# Mutational analysis of a minibinder against an aminoglycoside nucleotidyltransferase

The target is an aminoglycoside nucleotidyltransferase from Cyanophyceae, or possibly one domain of it. Its site consists mainly of strands and loops, where hydrophobic side chains lie among charged, mostly acidic ones.

Target sequence: MNDAVSENHIQALKFIIPIFEEHNITYRITGGLAGNLYGSHWELHDIDIEVARKDIELVAELFKEYIAIDLMRIVDDEFDLFMMTLVIHGVDVEINQAEEAFIYHHDTPVKLDDDLSVFNTFYYEGLRLKVKPLKQIIEYKELLGRHQDVIDLITLTS

Starting minibinder, 66 residues: MKRRLAKMSDEELEEYFDKNWPKLWEGYLREAKEKGEEPEPEEEVKREYRKEFLPAMSKYKRYLAQ

Folding the sequences together gives this model.
Amino acid sequence: MNDAVSENHIQALKFIIPIFEEHNITYRITGGLAGNLYGSHWELHDIDIEVARKDIELVAELFKEYIAIDLMRIVDDEFDLFMMTLVIHGVDVEINQAEEAFIYHHDTPVKLDDDLSVFNTFYYEGLRLKVKPLKQIIEYKELLGRHQDVIDLITLTS
Amino acid sequence: MKRRLAKMSDEELEEYFDKNWPKLWEGYLREAKEKGEEPEPEEEVKREYRKEFLPAMSKYKRYLAQ
């Protein structure tokens, strides 16, 4: 078991993932949790999940009692995303729309890969998890200029 | 990013919104073009985004304070 993933993270996943499966939600786990599943030792704060546009409003309705930030477009120096934030078992769960997601590279928006049919499957804590391919995670970390993250992830491939 | 936003005063959130408005506006125009829709006037769109953004951030800040 990866020490970075707390019991609260596991309980949040055990609440969310069965509901996603029940409603045939198209999703991939990404971000720090995905890195941990591939073997990184990064400290885990939020759970990051990307969800198909066709499903994201249903997700907002299903988890409406847990919404801390309503579904809306958020833009900062790094990202331009349509997203919501849930809090479940004290864990922030950031859910973004996979389609029309951009990151800024030298102030130029670069569209992210939104093909959710491409994933790796992990069996973790009795859950079957769909996870963004490691190569795609490395690629967007490179675009963001997060060089130490890139080094950490590349090390996992050797 | 939302952690930084959650720490901002209401006045700081207004300034943040105004600073990032050109990027939000470009995103709006891109979506309208992709949908084949005529864009609404910029100031009207800006007012609507502001009405969504500020309350959402205030809700999150109150949640974090508990």

Nothing here is measured: all structures and effects on binding are computed predictions. Each variant is made from the working design, the best so far, and mutated positions always belong to the binder.

## 1. Positions 2, 23, 59 and 60

The mutations are K to Y at positions 2 and 23, K to N at position 59, and Y to T at position 60. Together they are predicted to destabilize binding. In helix 1, K2 forms salt bridges with target D46, D92 and E94, which neutral tyrosine cannot replace. K23 rests against target V75 and Y104, while K59 and Y60 hydrogen-bond to the target's I67 backbone and D92, respectively. The variant has no reliable pose, and the mutations' effects cannot be separated.

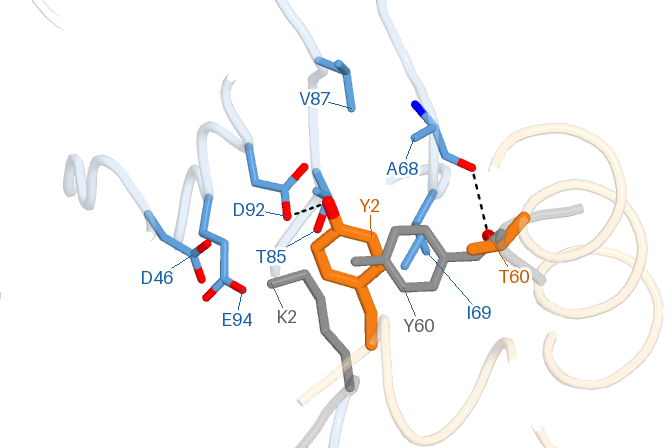
K to Y at position 2 and Y to T at position 60, with old side chains gray, new ones orange, and target residues including D46, D92 and E94 blue. The close-ups each come from a single predicted structure, whose polar contacts are dashed; the text goes by what most predictions agree on, which may be fewer bonds.

## 2. Positions 20 and 34

With N to D at position 20 and E to W at position 34, the variant is the weaker predicted binder. In helix 2, N20 grazes target V75 and D76, so aspartate may introduce repulsion. Tryptophan removes a like charge near target E100 but adds bulk. The new contacts are uncertain.

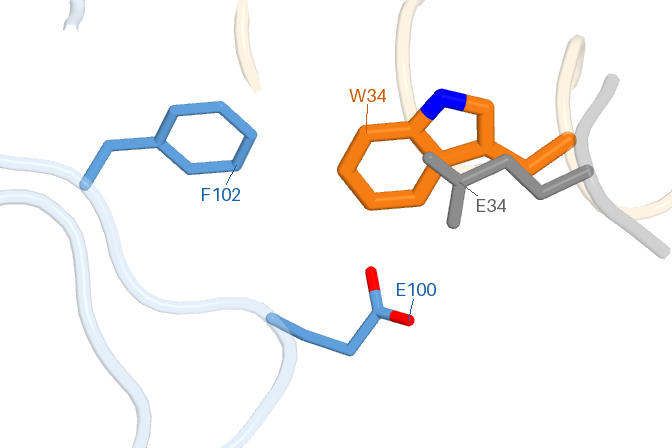
E to W at position 34, with target E100 and F102.

## 3. Positions 23 and 30

After K to R at position 23 and R to A at position 30, modelled recognition of the target is poorer. Position 23 keeps its charge, whereas alanine cannot reproduce R30's salt bridge to target D80 or its packing against target F102. That loss is a plausible cause, although the variant cannot be placed reliably.

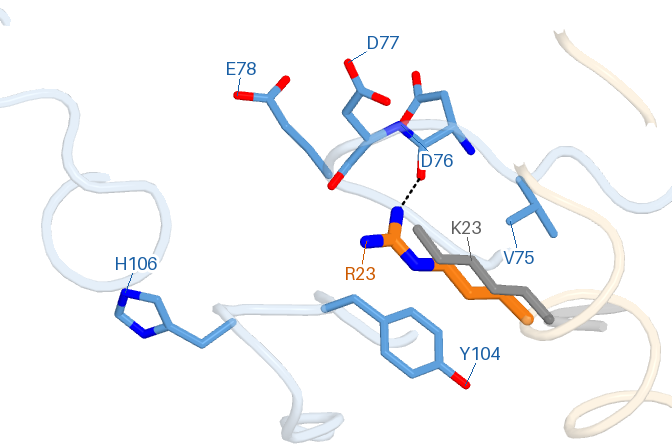
K to R at position 23, with target V75, D76 and Y104.

## 4. Positions 3 and 20

The change is R to N at position 3 with N to L at position 20, and the predicted effect is destabilizing for binding. Asparagine lacks the charge that pairs R3 with target D46, and leucine puts a nonpolar group near target D76. Either could contribute, but no dependable structure confirms this.

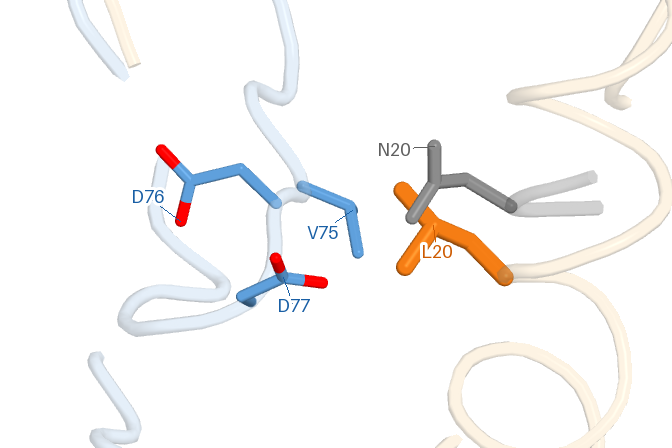
N to L at position 20, with target V75, D76 and D77.

## 5. Positions 1 and 56

The variant carrying M to K at position 1 and A to I at position 56 is expected to bind more weakly. M1 lies against target I74 and D76, and A56 in helix 3 brushes target A68, I69 and M72. Lysine may sacrifice hydrophobic packing, and branched isoleucine may crowd the surface, though the resulting pose is uncertain.

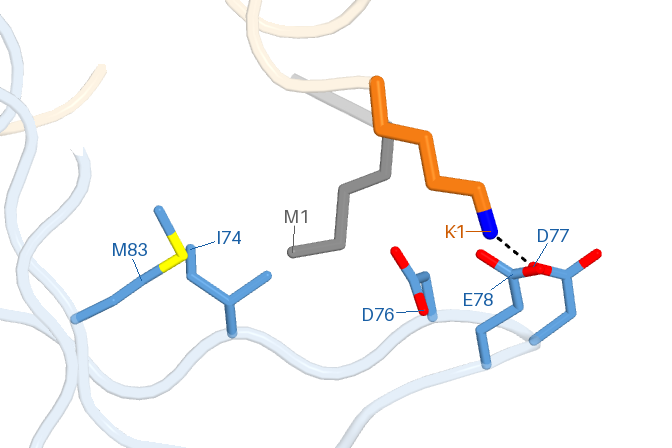
M to K at position 1, with target I74 and D76.

## 6. Positions 38 and 57

With E to T at position 38 and M to F at position 57, predicted recognition is better, and this becomes the working design. Loop position 38 makes no lasting target contact in either form. F57, like methionine, packs against target I69, and its rigid ring may fit that hydrophobic surface better. Elsewhere, binder Y60 gains a backbone-to-backbone hydrogen bond with target A68, while binder Y16 loses its packing against target D76.

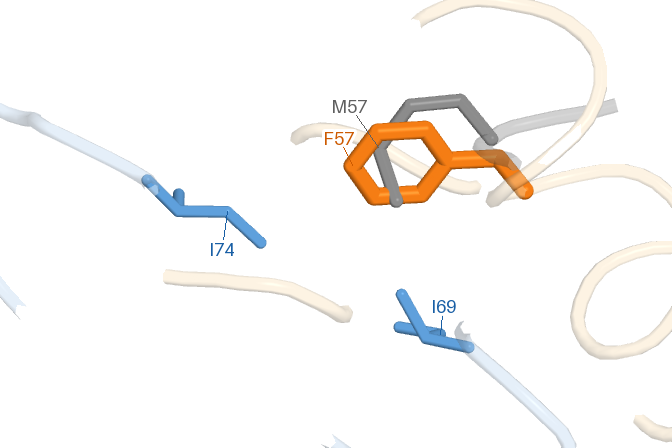
M to F at position 57, with target I69 and I74.

## 7. Positions 24 and 59

The mutations are L to W at position 24 and K to F at position 59, and the computed verdict is strongly destabilizing for binding. L24 sits against target R73 and V75, and K59 against target A68. The aromatic replacements may be too bulky, but there is no trustworthy pose to check.

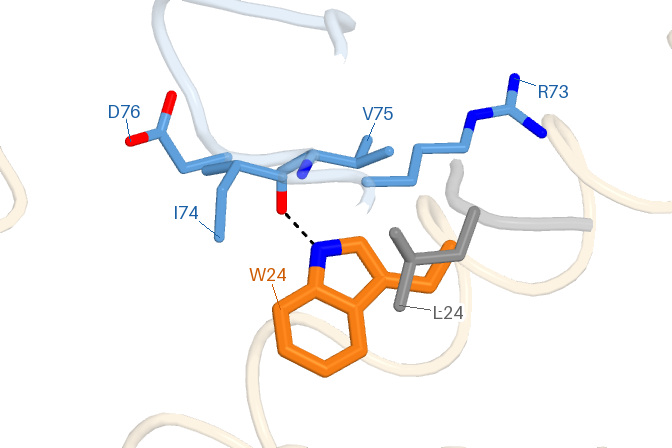
L to W at position 24, with target R73 and V75.

## 8. Positions 23 and 52

Built with K to R at position 23 and E to N at position 52, this variant is the stronger predicted binder, and both mutations carry forward. R23 retains the packing against target V75 and Y104, adding a hydrogen bond to the target's D76 backbone and a salt bridge to its D107. Arginine's reach and broad guanidinium group plausibly suit this acidic region. Position 52 still only skims target M72, while binder A56 gains a backbone hydrogen bond with target D70. The result suggests, without proving, that variant 3 suffers from losing R30.

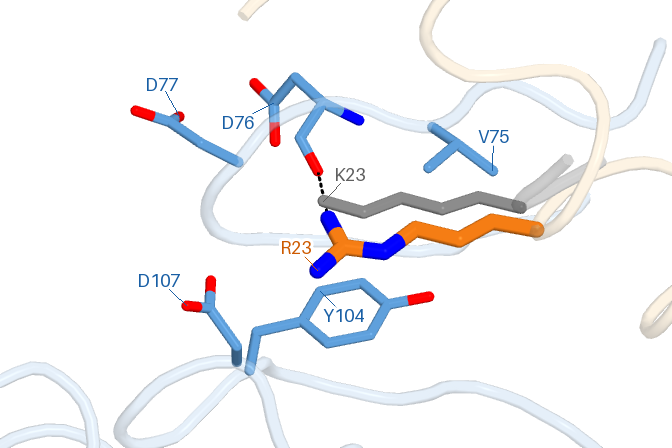
K to R at position 23, with target V75, D76, Y104 and D107.

## 9. Positions 31 and 63

After E to R at position 31 and Y to T at position 63, modelled recognition is far poorer. E31 in helix 2 forms salt bridges with target R53 and R73 and hydrogen-bonds to target Q97, so arginine probably turns attraction into repulsion. Threonine may also fall short of Y63's partners, target V87 and the G90 backbone. No convincing pose emerges.

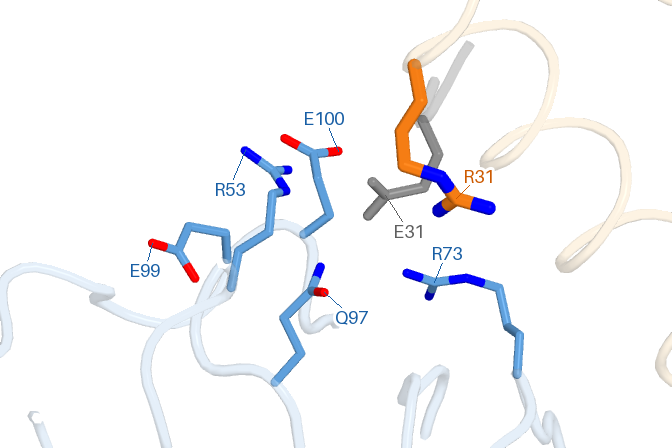
E to R at position 31, overlaid on the earlier design's pose, with target R53, R73 and Q97.

## 10. Positions 3 and 60

The change is R to N at position 3 with Y to V at position 60, and it is predicted to destabilize binding severely. R3 now pairs with target D46 and D92, while Y60 covers target A68 and I69 and hydrogen-bonds to target D92. The new arrangement is unresolved, but losing both a positive charge and a hydroxyl-bearing ring probably weakens the hold on this patch.

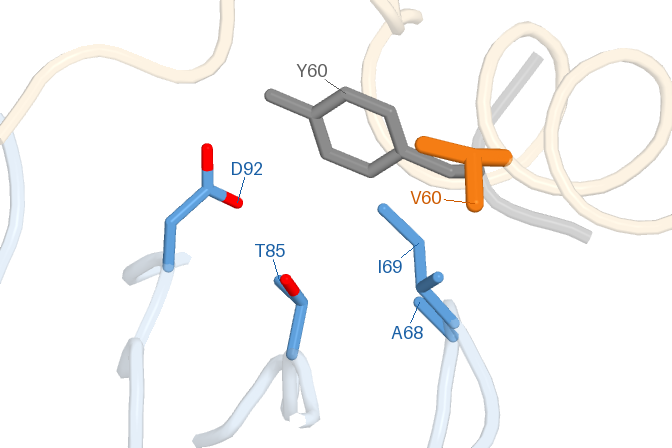
Y to V at position 60, with target A68, I69 and D92.

## 11. Positions 52 and 63

With N to F at position 52 and Y to I at position 63, the variant is a far weaker predicted binder. F52, despite its size, remains in marginal contact with target M72. I63 packs against target A68 and V87 but loses tyrosine's hydrogen bond to the target's G90 backbone. Hydrogen bonds from binder E31 and A56 to target Q97 and D70 also disappear. A new one from binder K59 to the target's I67 backbone apparently does not compensate.

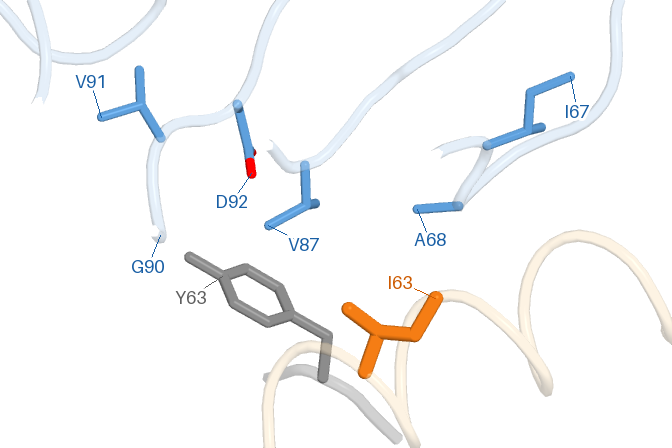
Y to I at position 63, with target A68, V87 and G90.

## 12. Positions 16, 49, 56 and 63

This variant combines Y to K at position 16, Y to W at position 49, A to F at position 56, and Y to L at position 63. Computed recognition is much poorer. In the working design, Y16 again touches target D76, Y49 grazes target R73, and A56 lies backbone to backbone with target D70. Phenylalanine may obstruct that close approach, and leucine lacks Y63's hydroxyl, but without a reliable pose both explanations are tentative.

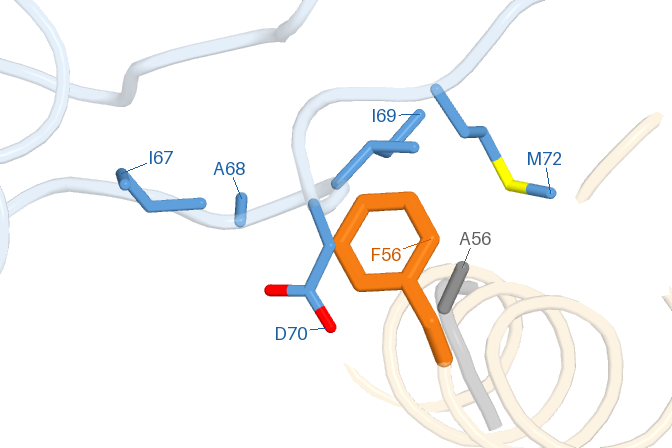
A to F at position 56, overlaid on the earlier design's pose, with target I69, D70 and M72.

## 13. Positions 24 and 34

The mutations are L to M at position 24 and E to T at position 34, with a strongly destabilizing predicted effect on binding. M24 keeps contact with target V75 but not R73, and T34 gives up a salt bridge to target R53. Binder R23 and A56 also lose hydrogen bonds to the target backbone, suggesting a wider loosening.

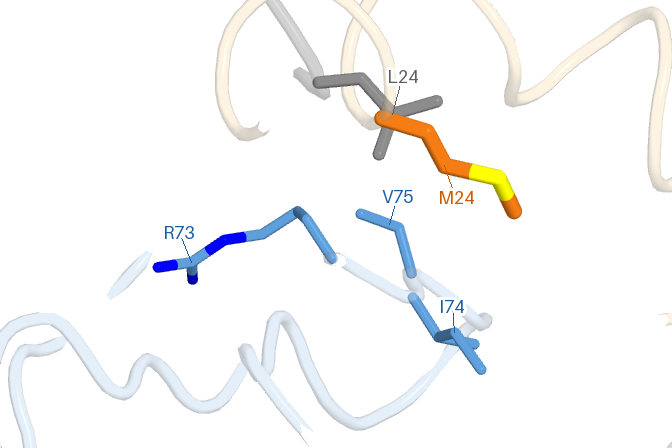
L to M at position 24, with target R73, I74 and V75.

## 14. Positions 16 and 23

The variant with Y to I at position 16 and R to K at position 23 is expected to bind far more weakly. Isoleucine may not reproduce Y16's packing against target D76, and lysine may forfeit R23's polar contacts with target D76 and D107. The pose is uncertain, and neither mutation can be blamed alone.

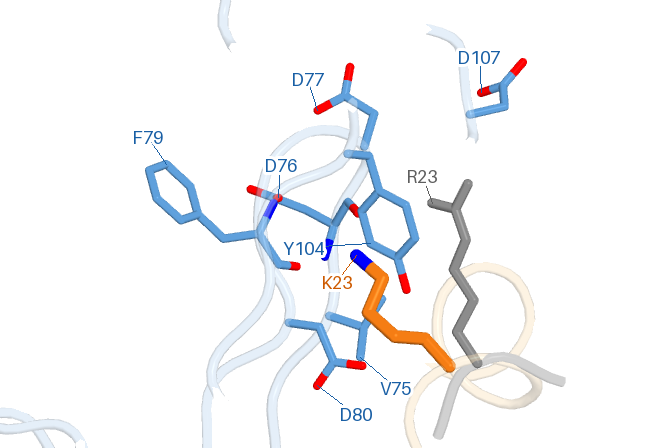
R to K at position 23, overlaid on the earlier design's pose, with target D76, Y104 and D107.

## 15. Positions 16, 33, 49 and 59

This variant combines Y to H at position 16, K to R at positions 33 and 59, and Y to Q at position 49. Predicted recognition is better, making it the working design. H16 and R59 preserve packing against target D76 and A68 and add hydrogen bonds to the target backbone at V75 and I67, respectively. R33 and Q49 make no persistent target contact. The new bonds, with binder A56 now against target M72, may outweigh R23's lost links to target D76 and D107.

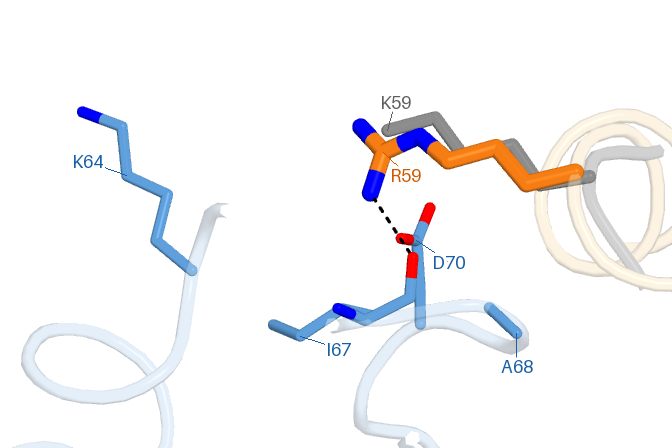
K to R at position 59, with target I67, A68 and D70.

## 16. Positions 34 and 55

The change is E to A at position 34 with P to E at position 55. It is predicted to stabilize binding and is kept. A34 removes a negative charge near target E100 and packs against target R53. Position 55 has no steady partner before or after, though replacing proline may favor helix 3. Binder R23 gains a hydrogen bond to target Y104, binder K35 a salt bridge to target E57, and binder F57 packing against target I74. Binder A56 loses its contacts with target D70 and M72.

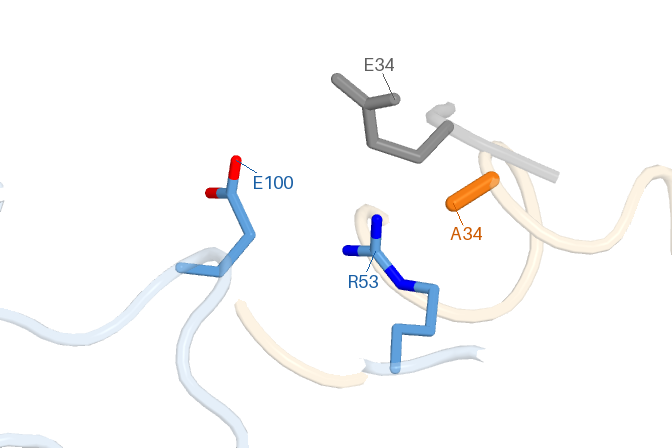
E to A at position 34, with target R53 and E100.

## The final design and the target's preferences

Variant 16 is the best overall. It accumulates the mutations of variants 6, 8, 15 and 16, has a confidently modelled interface, and is predicted to be far better than the start.

Final sequence: MKRRLAKMSDEELEEHFDKNWPRLWEGYLREARAKGETPEPEEEVKREQRKNFLEAFSRYKRYLAQ

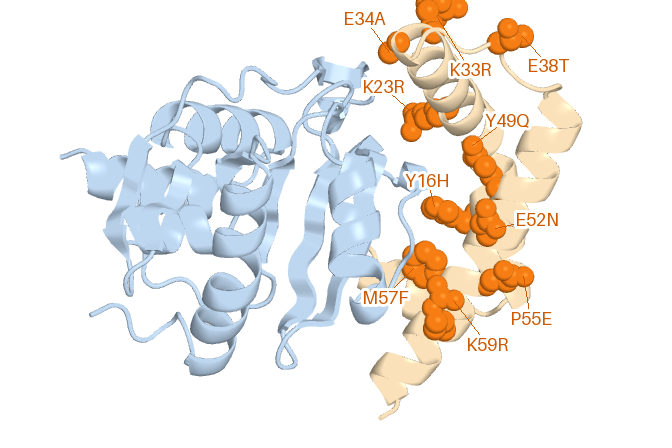
The final complex, with the target pale blue, the binder pale orange, and side chains that differ from the start as orange spheres.

The predictions favor matching charge locally: binder K2 and R3 against the target's acidic patch around D46 and D92, R30 and R59 beside target E100 and D70, and acidic E31 against target R53 and R73. They favor hydrophobic M1, L24 and F57 over target I69, I74 and V75, and a small, nonpolar residue at position 34. Side chains that both pack and hydrogen-bond also fare well: H16 and R23 near target V75, and Y60 and Y63 near target D92.

The predictions disfavor removing positive charge at binder positions 2, 3 or 30, reversing the charge at 31, replacing L24, enlarging A56, or exchanging Y60 or Y63 for smaller, nonaromatic residues. Because every variant carries several mutations, each of these preferences remains an inference.